Substitutions in a minibinder against bacterial MsrB

The target is the bacterial peptide methionine sulfoxide reductase MsrB.

Target sequence: MTDVKKTDAEWREELTPEQYAVCRCGGTEAPFTGEYWDTKTPGTYHCAGCGAPLFSSDTKYESGSGWPSFWDAIDENAVAEKTDTSHGMVRTEILCAKCDSHLGHVFPDGPQPTGFRYCTNSASLKLEPHDK

Starting binder sequence: GPEELVDLFYDRIAAKGAEILQNNDPEEAEEKIEELMEKVREFYPEARAVLEKTQSPEFLEYFDRKFLGIEETFIQLLDVIEDRKKEQNQ

All structures and binding effects described here are computed, not measured.

The first variant changes the binder from A to E at position 14, in helix 1, and R to D at position 65, in helix 3. A14 rests on target F32, and R65 on target D109. As a result of the pair, predicted affinity decreases. Both new side chains only graze the target. D65 may be repelled by D109, and E14 seems a poor partner for an aromatic ring. The starting design remains the parent.

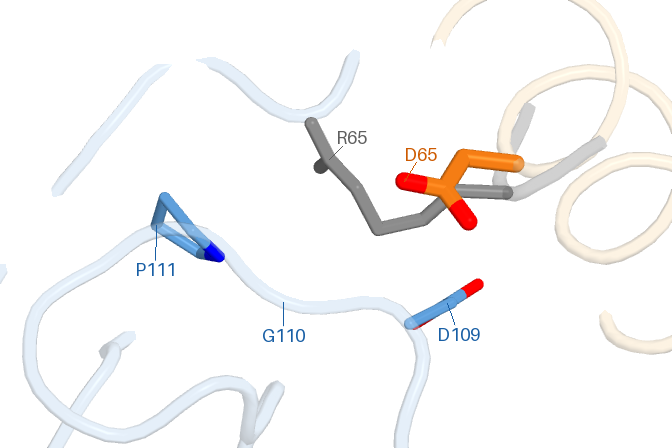
R to D at position 65 near target D109, G110 and P111, with the old side chain gray, the new one orange and target residues blue. The close-ups each come from a single predicted structure, whose polar contacts are dashed; the text follows the consensus of the predictions, so the two can differ.

Next come L to V at position 68 and Q to Y at position 76, both in helix 3. L68 lies against target P108 and D109, and Q76 against target W67 and F107. With these in place, the binder is predicted to underperform the parent by far. No reliable bound arrangement emerges, so crowding by the tyrosine ring is only a guess.

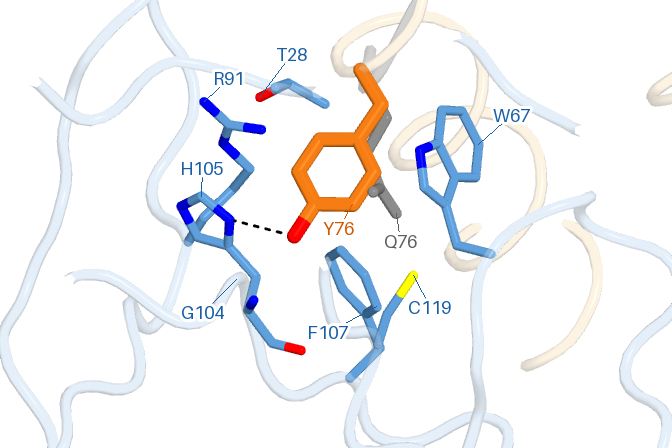
Q to Y at position 76, with target W67, R91, H105 and F107.

Another variant combines A to M at position 18, where helix 1 meets target F32, with R to H at position 65, beside target D109. Relative to the parent, the modelled interaction is much weaker. M18 shifts to target P31, H65 still touches D109, and binder Y10 leaves target G64 and S65. Histidine's lack of a full positive charge may contribute.

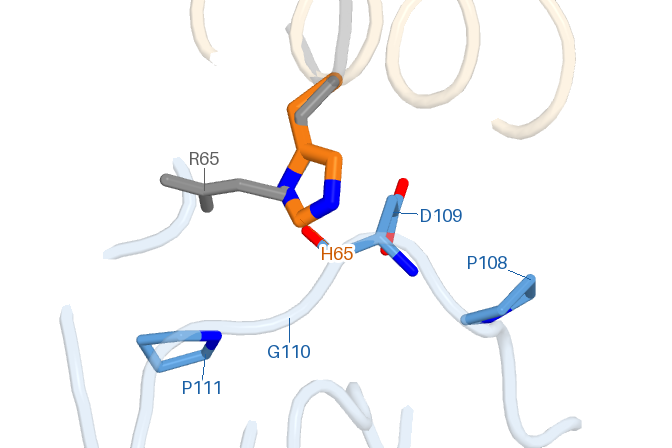
R to H at position 65, with target P108, D109 and G110.

Two helix 3 acids are then replaced, E to K at position 72 and D to T at position 79. On the target, E72 touches F107 and forms a salt bridge with R117, although it lies near the like-charged D109. D79 contacts T28, hydrogen-bonds to H87 and pairs with R91. The change is predicted to hurt binding badly. K72 keeps only F107, and T79 only a hydrogen bond to R91. Losing both salt bridges is the likely cost.

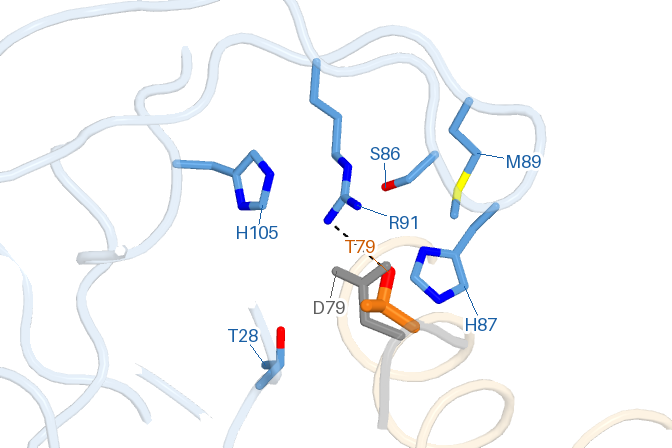
D to T at position 79, with target T28, H87 and R91.

In helix 1, A to F at position 18 accompanies L to P at position 21. A18 touches target F32, and L21 target P31. With these substitutions, predicted affinity falls. F18 reaches target P31, F32 and S65, but P21 makes no lasting contact and binder Y10 loses its own. Proline, lacking a backbone NH, may also disturb the helix.

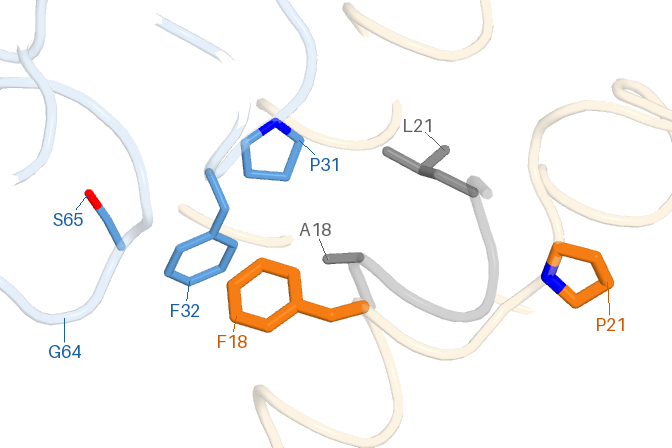
A to F at position 18 and L to P at position 21, with target P31 and F32.

L to Y at position 21 is paired with V to A at position 80. L21 covers target P31, while V80, in helix 3, sits against target T28 and A30. As a result of the pair, computed affinity decreases sharply. Y21 keeps P31 and adds A30, but A80 only brushes the loop, suggesting that alanine is too small here.

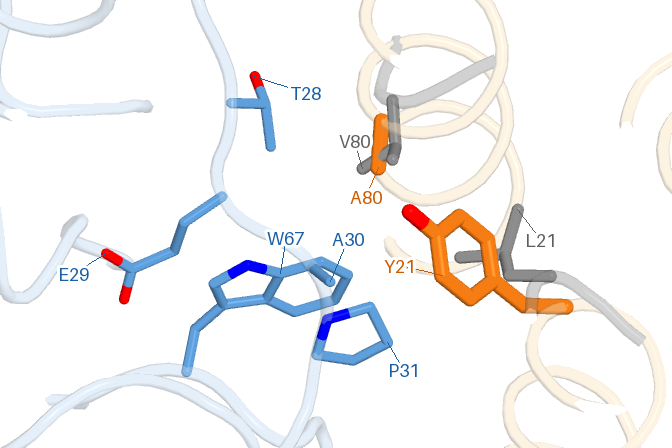
V to A at position 80 and L to Y at position 21, with target T28, A30 and P31.

The next variant has A to L at position 15 and V to M at position 80. A15, in helix 1, has no persistent target contact, whereas V80 has T28 and A30. With both in place, the binder appears in the model to fall far short of the parent. Its placement is uncertain, so contacts cannot explain the loss.

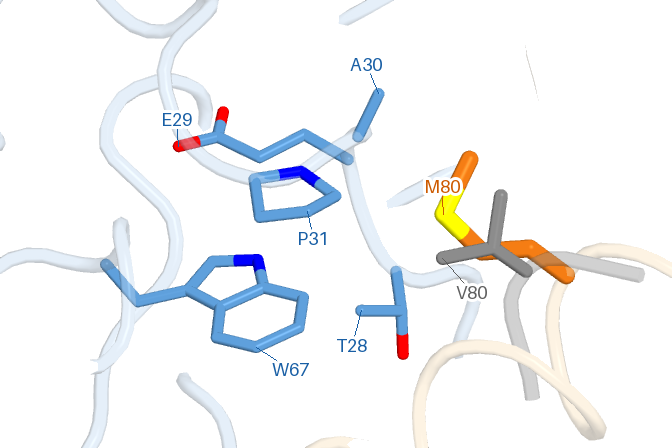
V to M at position 80, with target T28, E29 and A30.

Two side chains grow with A to V at position 18 and L to Y at position 77. A18 touches target F32, and L77, in helix 3, touches target P31 and W67. Relative to the parent, the predicted interaction is neither stronger nor weaker. Both replacements keep the same partners, so these sites seem to accept extra bulk without rewarding it. Neither substitution is retained.

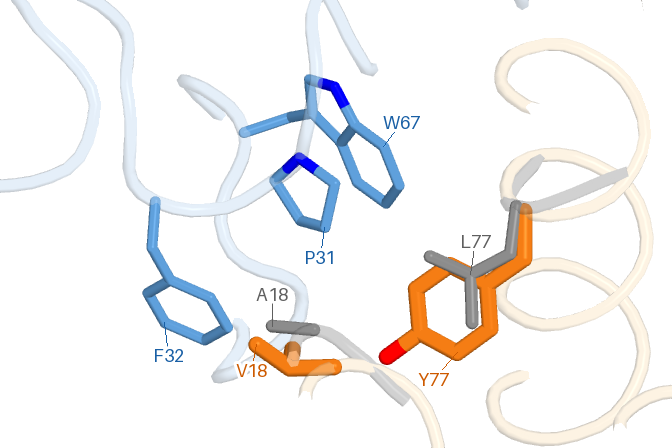
L to Y at position 77 and A to V at position 18, with target P31, F32 and W67.

A to I at position 15 comes with V to D at position 80, again altering an alanine without steady contacts and the valine on target T28 and A30. The change is expected to hurt binding severely. The model finds no dependable pose. Placing a carboxylate in a snug site near target E29 could be costly, though the isoleucine may share the blame.

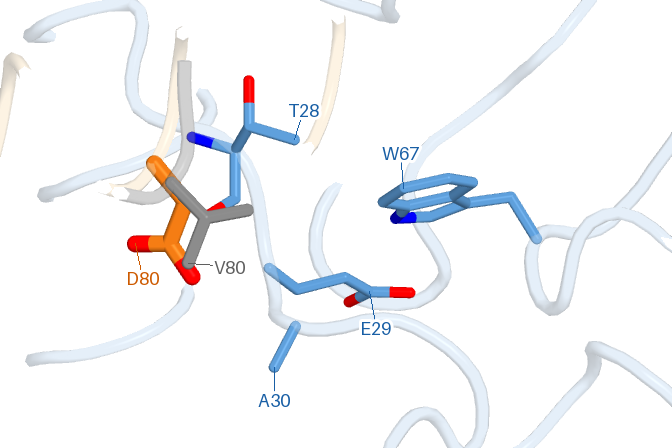
V to D at position 80, with target T28, E29 and A30.

Helix 1 then receives E to K at position 4 and A to R at position 15. Neither original residue consistently touches the target. With these substitutions, predicted affinity rises. R15 lies against target F32 and binder A14 gains target S65, while K4 stays off the interface. Arginine can stack on an aromatic ring, but the more positive overall charge might also help. This variant becomes the parent.

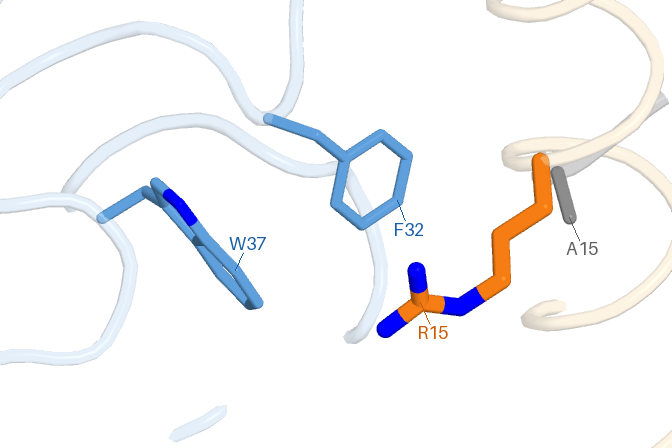
A to R at position 15, with target F32 and W37.

On this parent, V to A at position 80 joins R to D at position 84, both in helix 3. V80 rests on target T28 and A30, and R84 just reaches A30. As a result of the pair, predicted affinity decreases greatly. A80 again only skims the loop, and D84 has no stable contact. That both alanine variants fare so poorly points toward the missing valine.

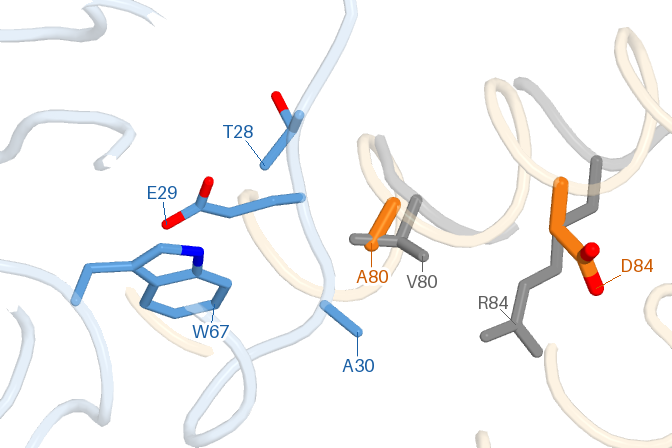
V to A at position 80 and R to D at position 84, with target T28, E29 and A30.

Neighboring residues change with D to N at position 79 and V to F at position 80. D79 engages target T28, H87 and R91, and V80 target T28 and A30. With both in place, the binder is predicted to trail the parent by a wide margin. Uncharged N79 scarcely meets R91, and F80 trades T28 for E29. Binder R65 and G69 also lose hydrogen bonds to target D109, hinting that the bulky ring shifts the helix.

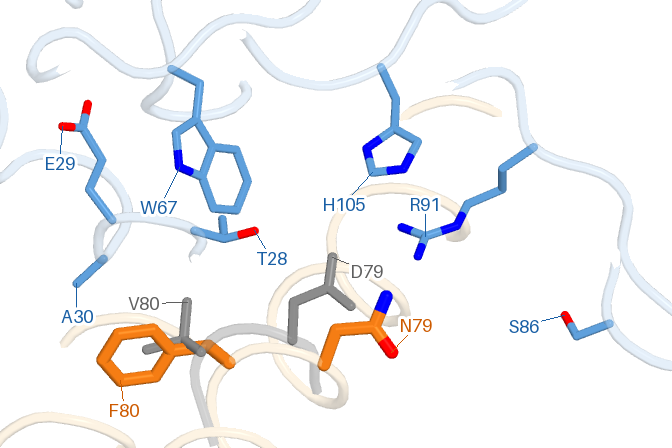
D to N at position 79 and V to F at position 80, with target T28, E29, A30 and R91.

Helix 1 is trimmed by Y to F at position 10 and A to G at position 18. Y10 contacts target G64 and S65, and A18 target F32. Relative to the parent, the modelled interaction is about equally strong. F10 loses its hold and G18 only grazes target P31, so the original contacts probably contribute little. The parent is kept.

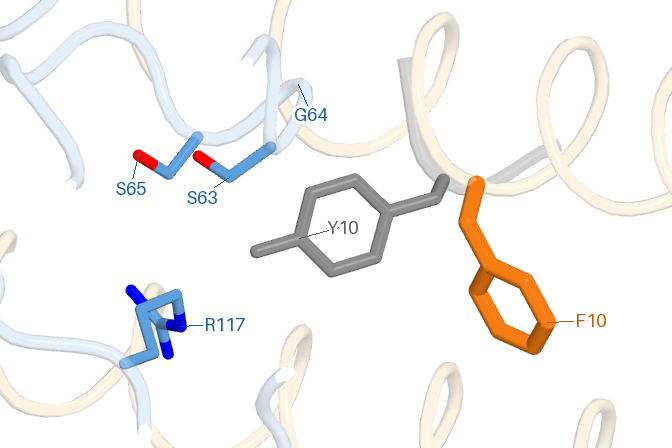
Y to F at position 10, with target S63, G64 and S65.

Next are E to S at position 72 and D to K at position 79. In this parent E72 touches target F107, while D79 retains target T28, H87 and R91. The change is predicted to hurt binding. S72 keeps F107 and hydrogen-bonds to target D109, but K79 abandons its partners for the backbone of target G26. Exchanging attraction to R91 for repulsion probably outweighs the new bonds.

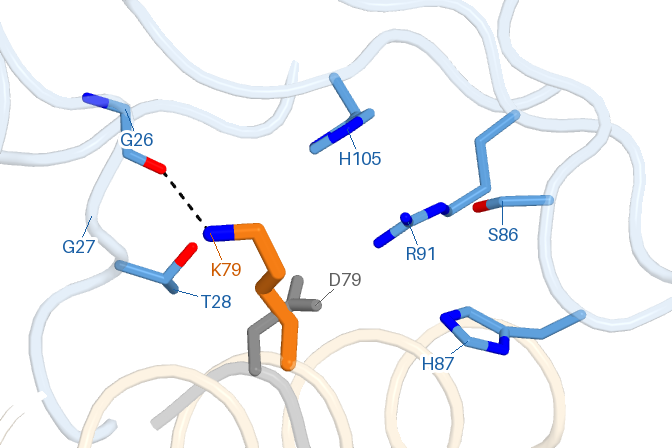
D to K at position 79, with target G26, T28, H87 and R91.

Y to F at position 10 returns with Q to R at position 76. Y10 touches target G64 and S65, and Q76 target W67 and F107. With these substitutions, predicted affinity stays about where it was. F10 again disengages. R76 keeps both aromatic partners, reaches target C119 and hydrogen-bonds to target N121, so a long polar side chain seems to fit. The parent is unchanged.

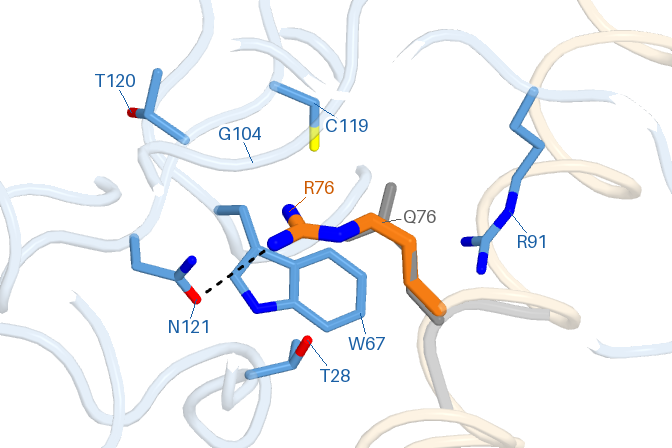
Q to R at position 76, with target W67, C119 and N121.

Y to F at position 10 is also combined with R to E at position 15, altering the residues on target G64 and S65 and on target F32, respectively. Under this pair, computed affinity holds. F10 makes no steady contact, while E15 still lies on F32. A positive charge at position 15 therefore seems dispensable, although the parent keeps it.

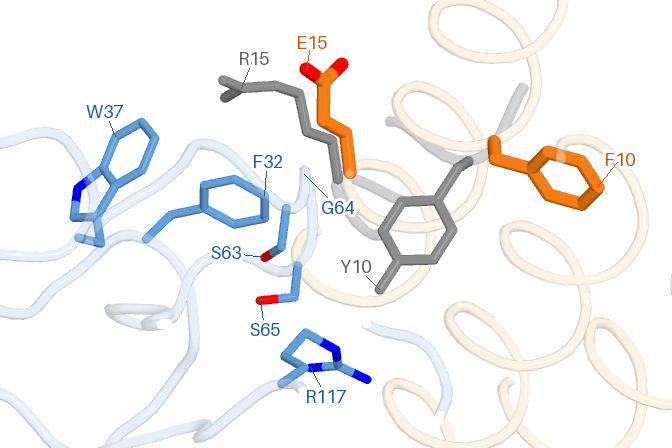
Y to F at position 10 and R to E at position 15, with target F32, G64 and S65.

Two arginines are exchanged, R to Q at position 15 and R to E at position 65. R15 touches target F32, while R65 lies against target D109 and hydrogen-bonds to the backbone of D109 and G110. With both replacements, the binder is expected to underperform the parent. Q15 keeps F32, but E65 hardly reaches D109. As with aspartate earlier, an acid appears ill suited to this loop.

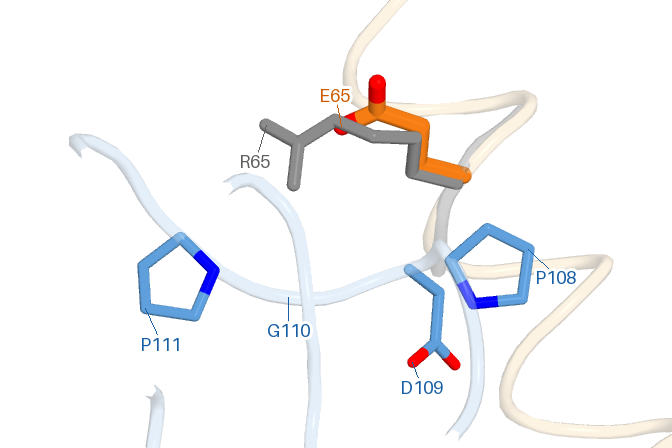
R to E at position 65, with target D109, G110 and P111.

R to E at position 15 is then paired with Q to M at position 76. R15 rests on target F32, and Q76 on target W67 and F107. Relative to the parent, the predicted interaction is weaker. E15 now only brushes F32, while M76 keeps both rings. Because E15 is tolerated in an earlier variant, suspicion falls on methionine's lack of a polar tip, though the contacts do not settle this.

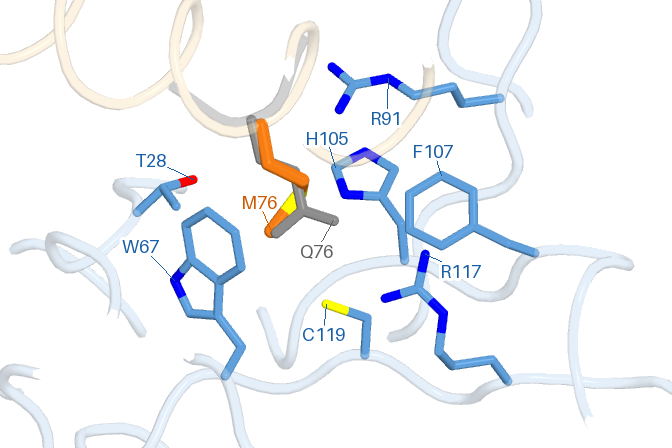
Q to M at position 76, with target W67, R91, H105 and F107.

In helix 3, E to N at position 72 accompanies T to D at position 73. E72 touches target F107, and T73 lightly meets target S65 and W67. The change is predicted to help binding. N72 keeps F107 and hydrogen-bonds to target D109, while D73 settles against S65 and W67 and forms a salt bridge with target R117. Binder Q76 gains hydrogen bonds to target R91 and H105, although R65 and G69 lose theirs to D109. Moving the acid one position along plausibly serves R117 while easing repulsion from D109. Both substitutions are kept.

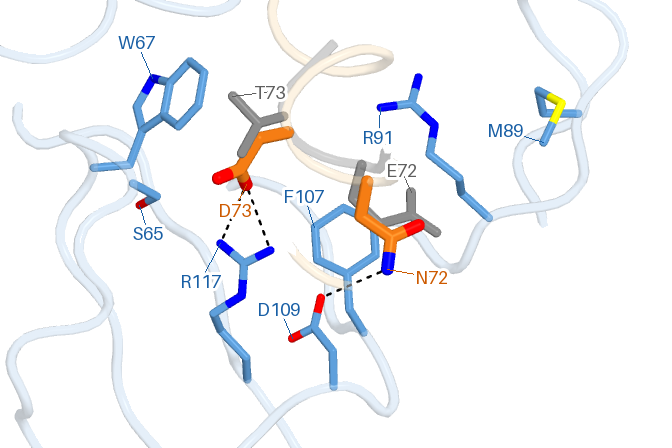
E to N at position 72 and T to D at position 73, with target W67, F107, D109 and R117.

This variant is the best design overall, with a confidently modelled interface and better predicted binding than the start. It carries K4, R15, N72 and D73.

Final binder sequence: GPEKLVDLFYDRIARKGAEILQNNDPEEAEEKIEELMEKVREFYPEARAVLEKTQSPEFLEYFDRKFLGIENDFIQLLDVIEDRKKEQNQ

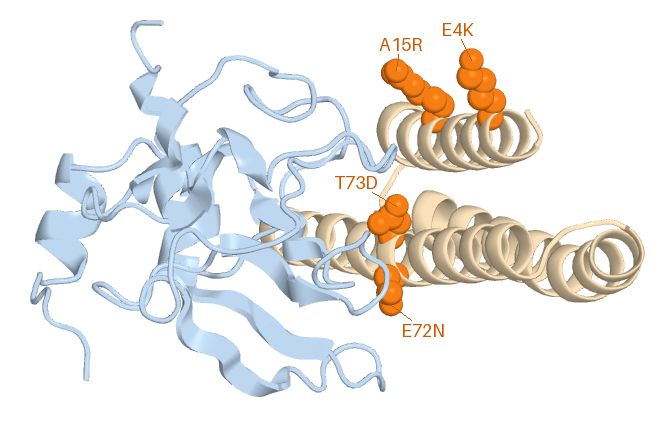
The whole final complex, with the target pale blue, the binder pale orange and side chains that differ from the start as orange spheres.

The predictions favor an interface carried mainly by helix 3, with the caution that every substitution is tested in a pair. They favor aspartate at binder position 79 for target R91 and H87, and aspartate at 73 for target R117, alongside a neutral hydrogen-bond donor at 72 for target D109. Position 65 does best with arginine against the D109 loop, and position 76 with a long polar side chain, glutamine or arginine, against target W67 and F107. Position 80 appears to need compact, nonpolar valine on target T28 and A30, since every variant replacing it fares much worse.

Helix 1 covers target P31 and F32 and seems more forgiving at positions 10, 15 and 18, with the best design holding arginine at 15 and leucine at 21. The predictions argue against removing the acid at 79, changing the valine at 80 or placing an acid at 65, and more tentatively against tyrosine or methionine at 76 and proline at 21.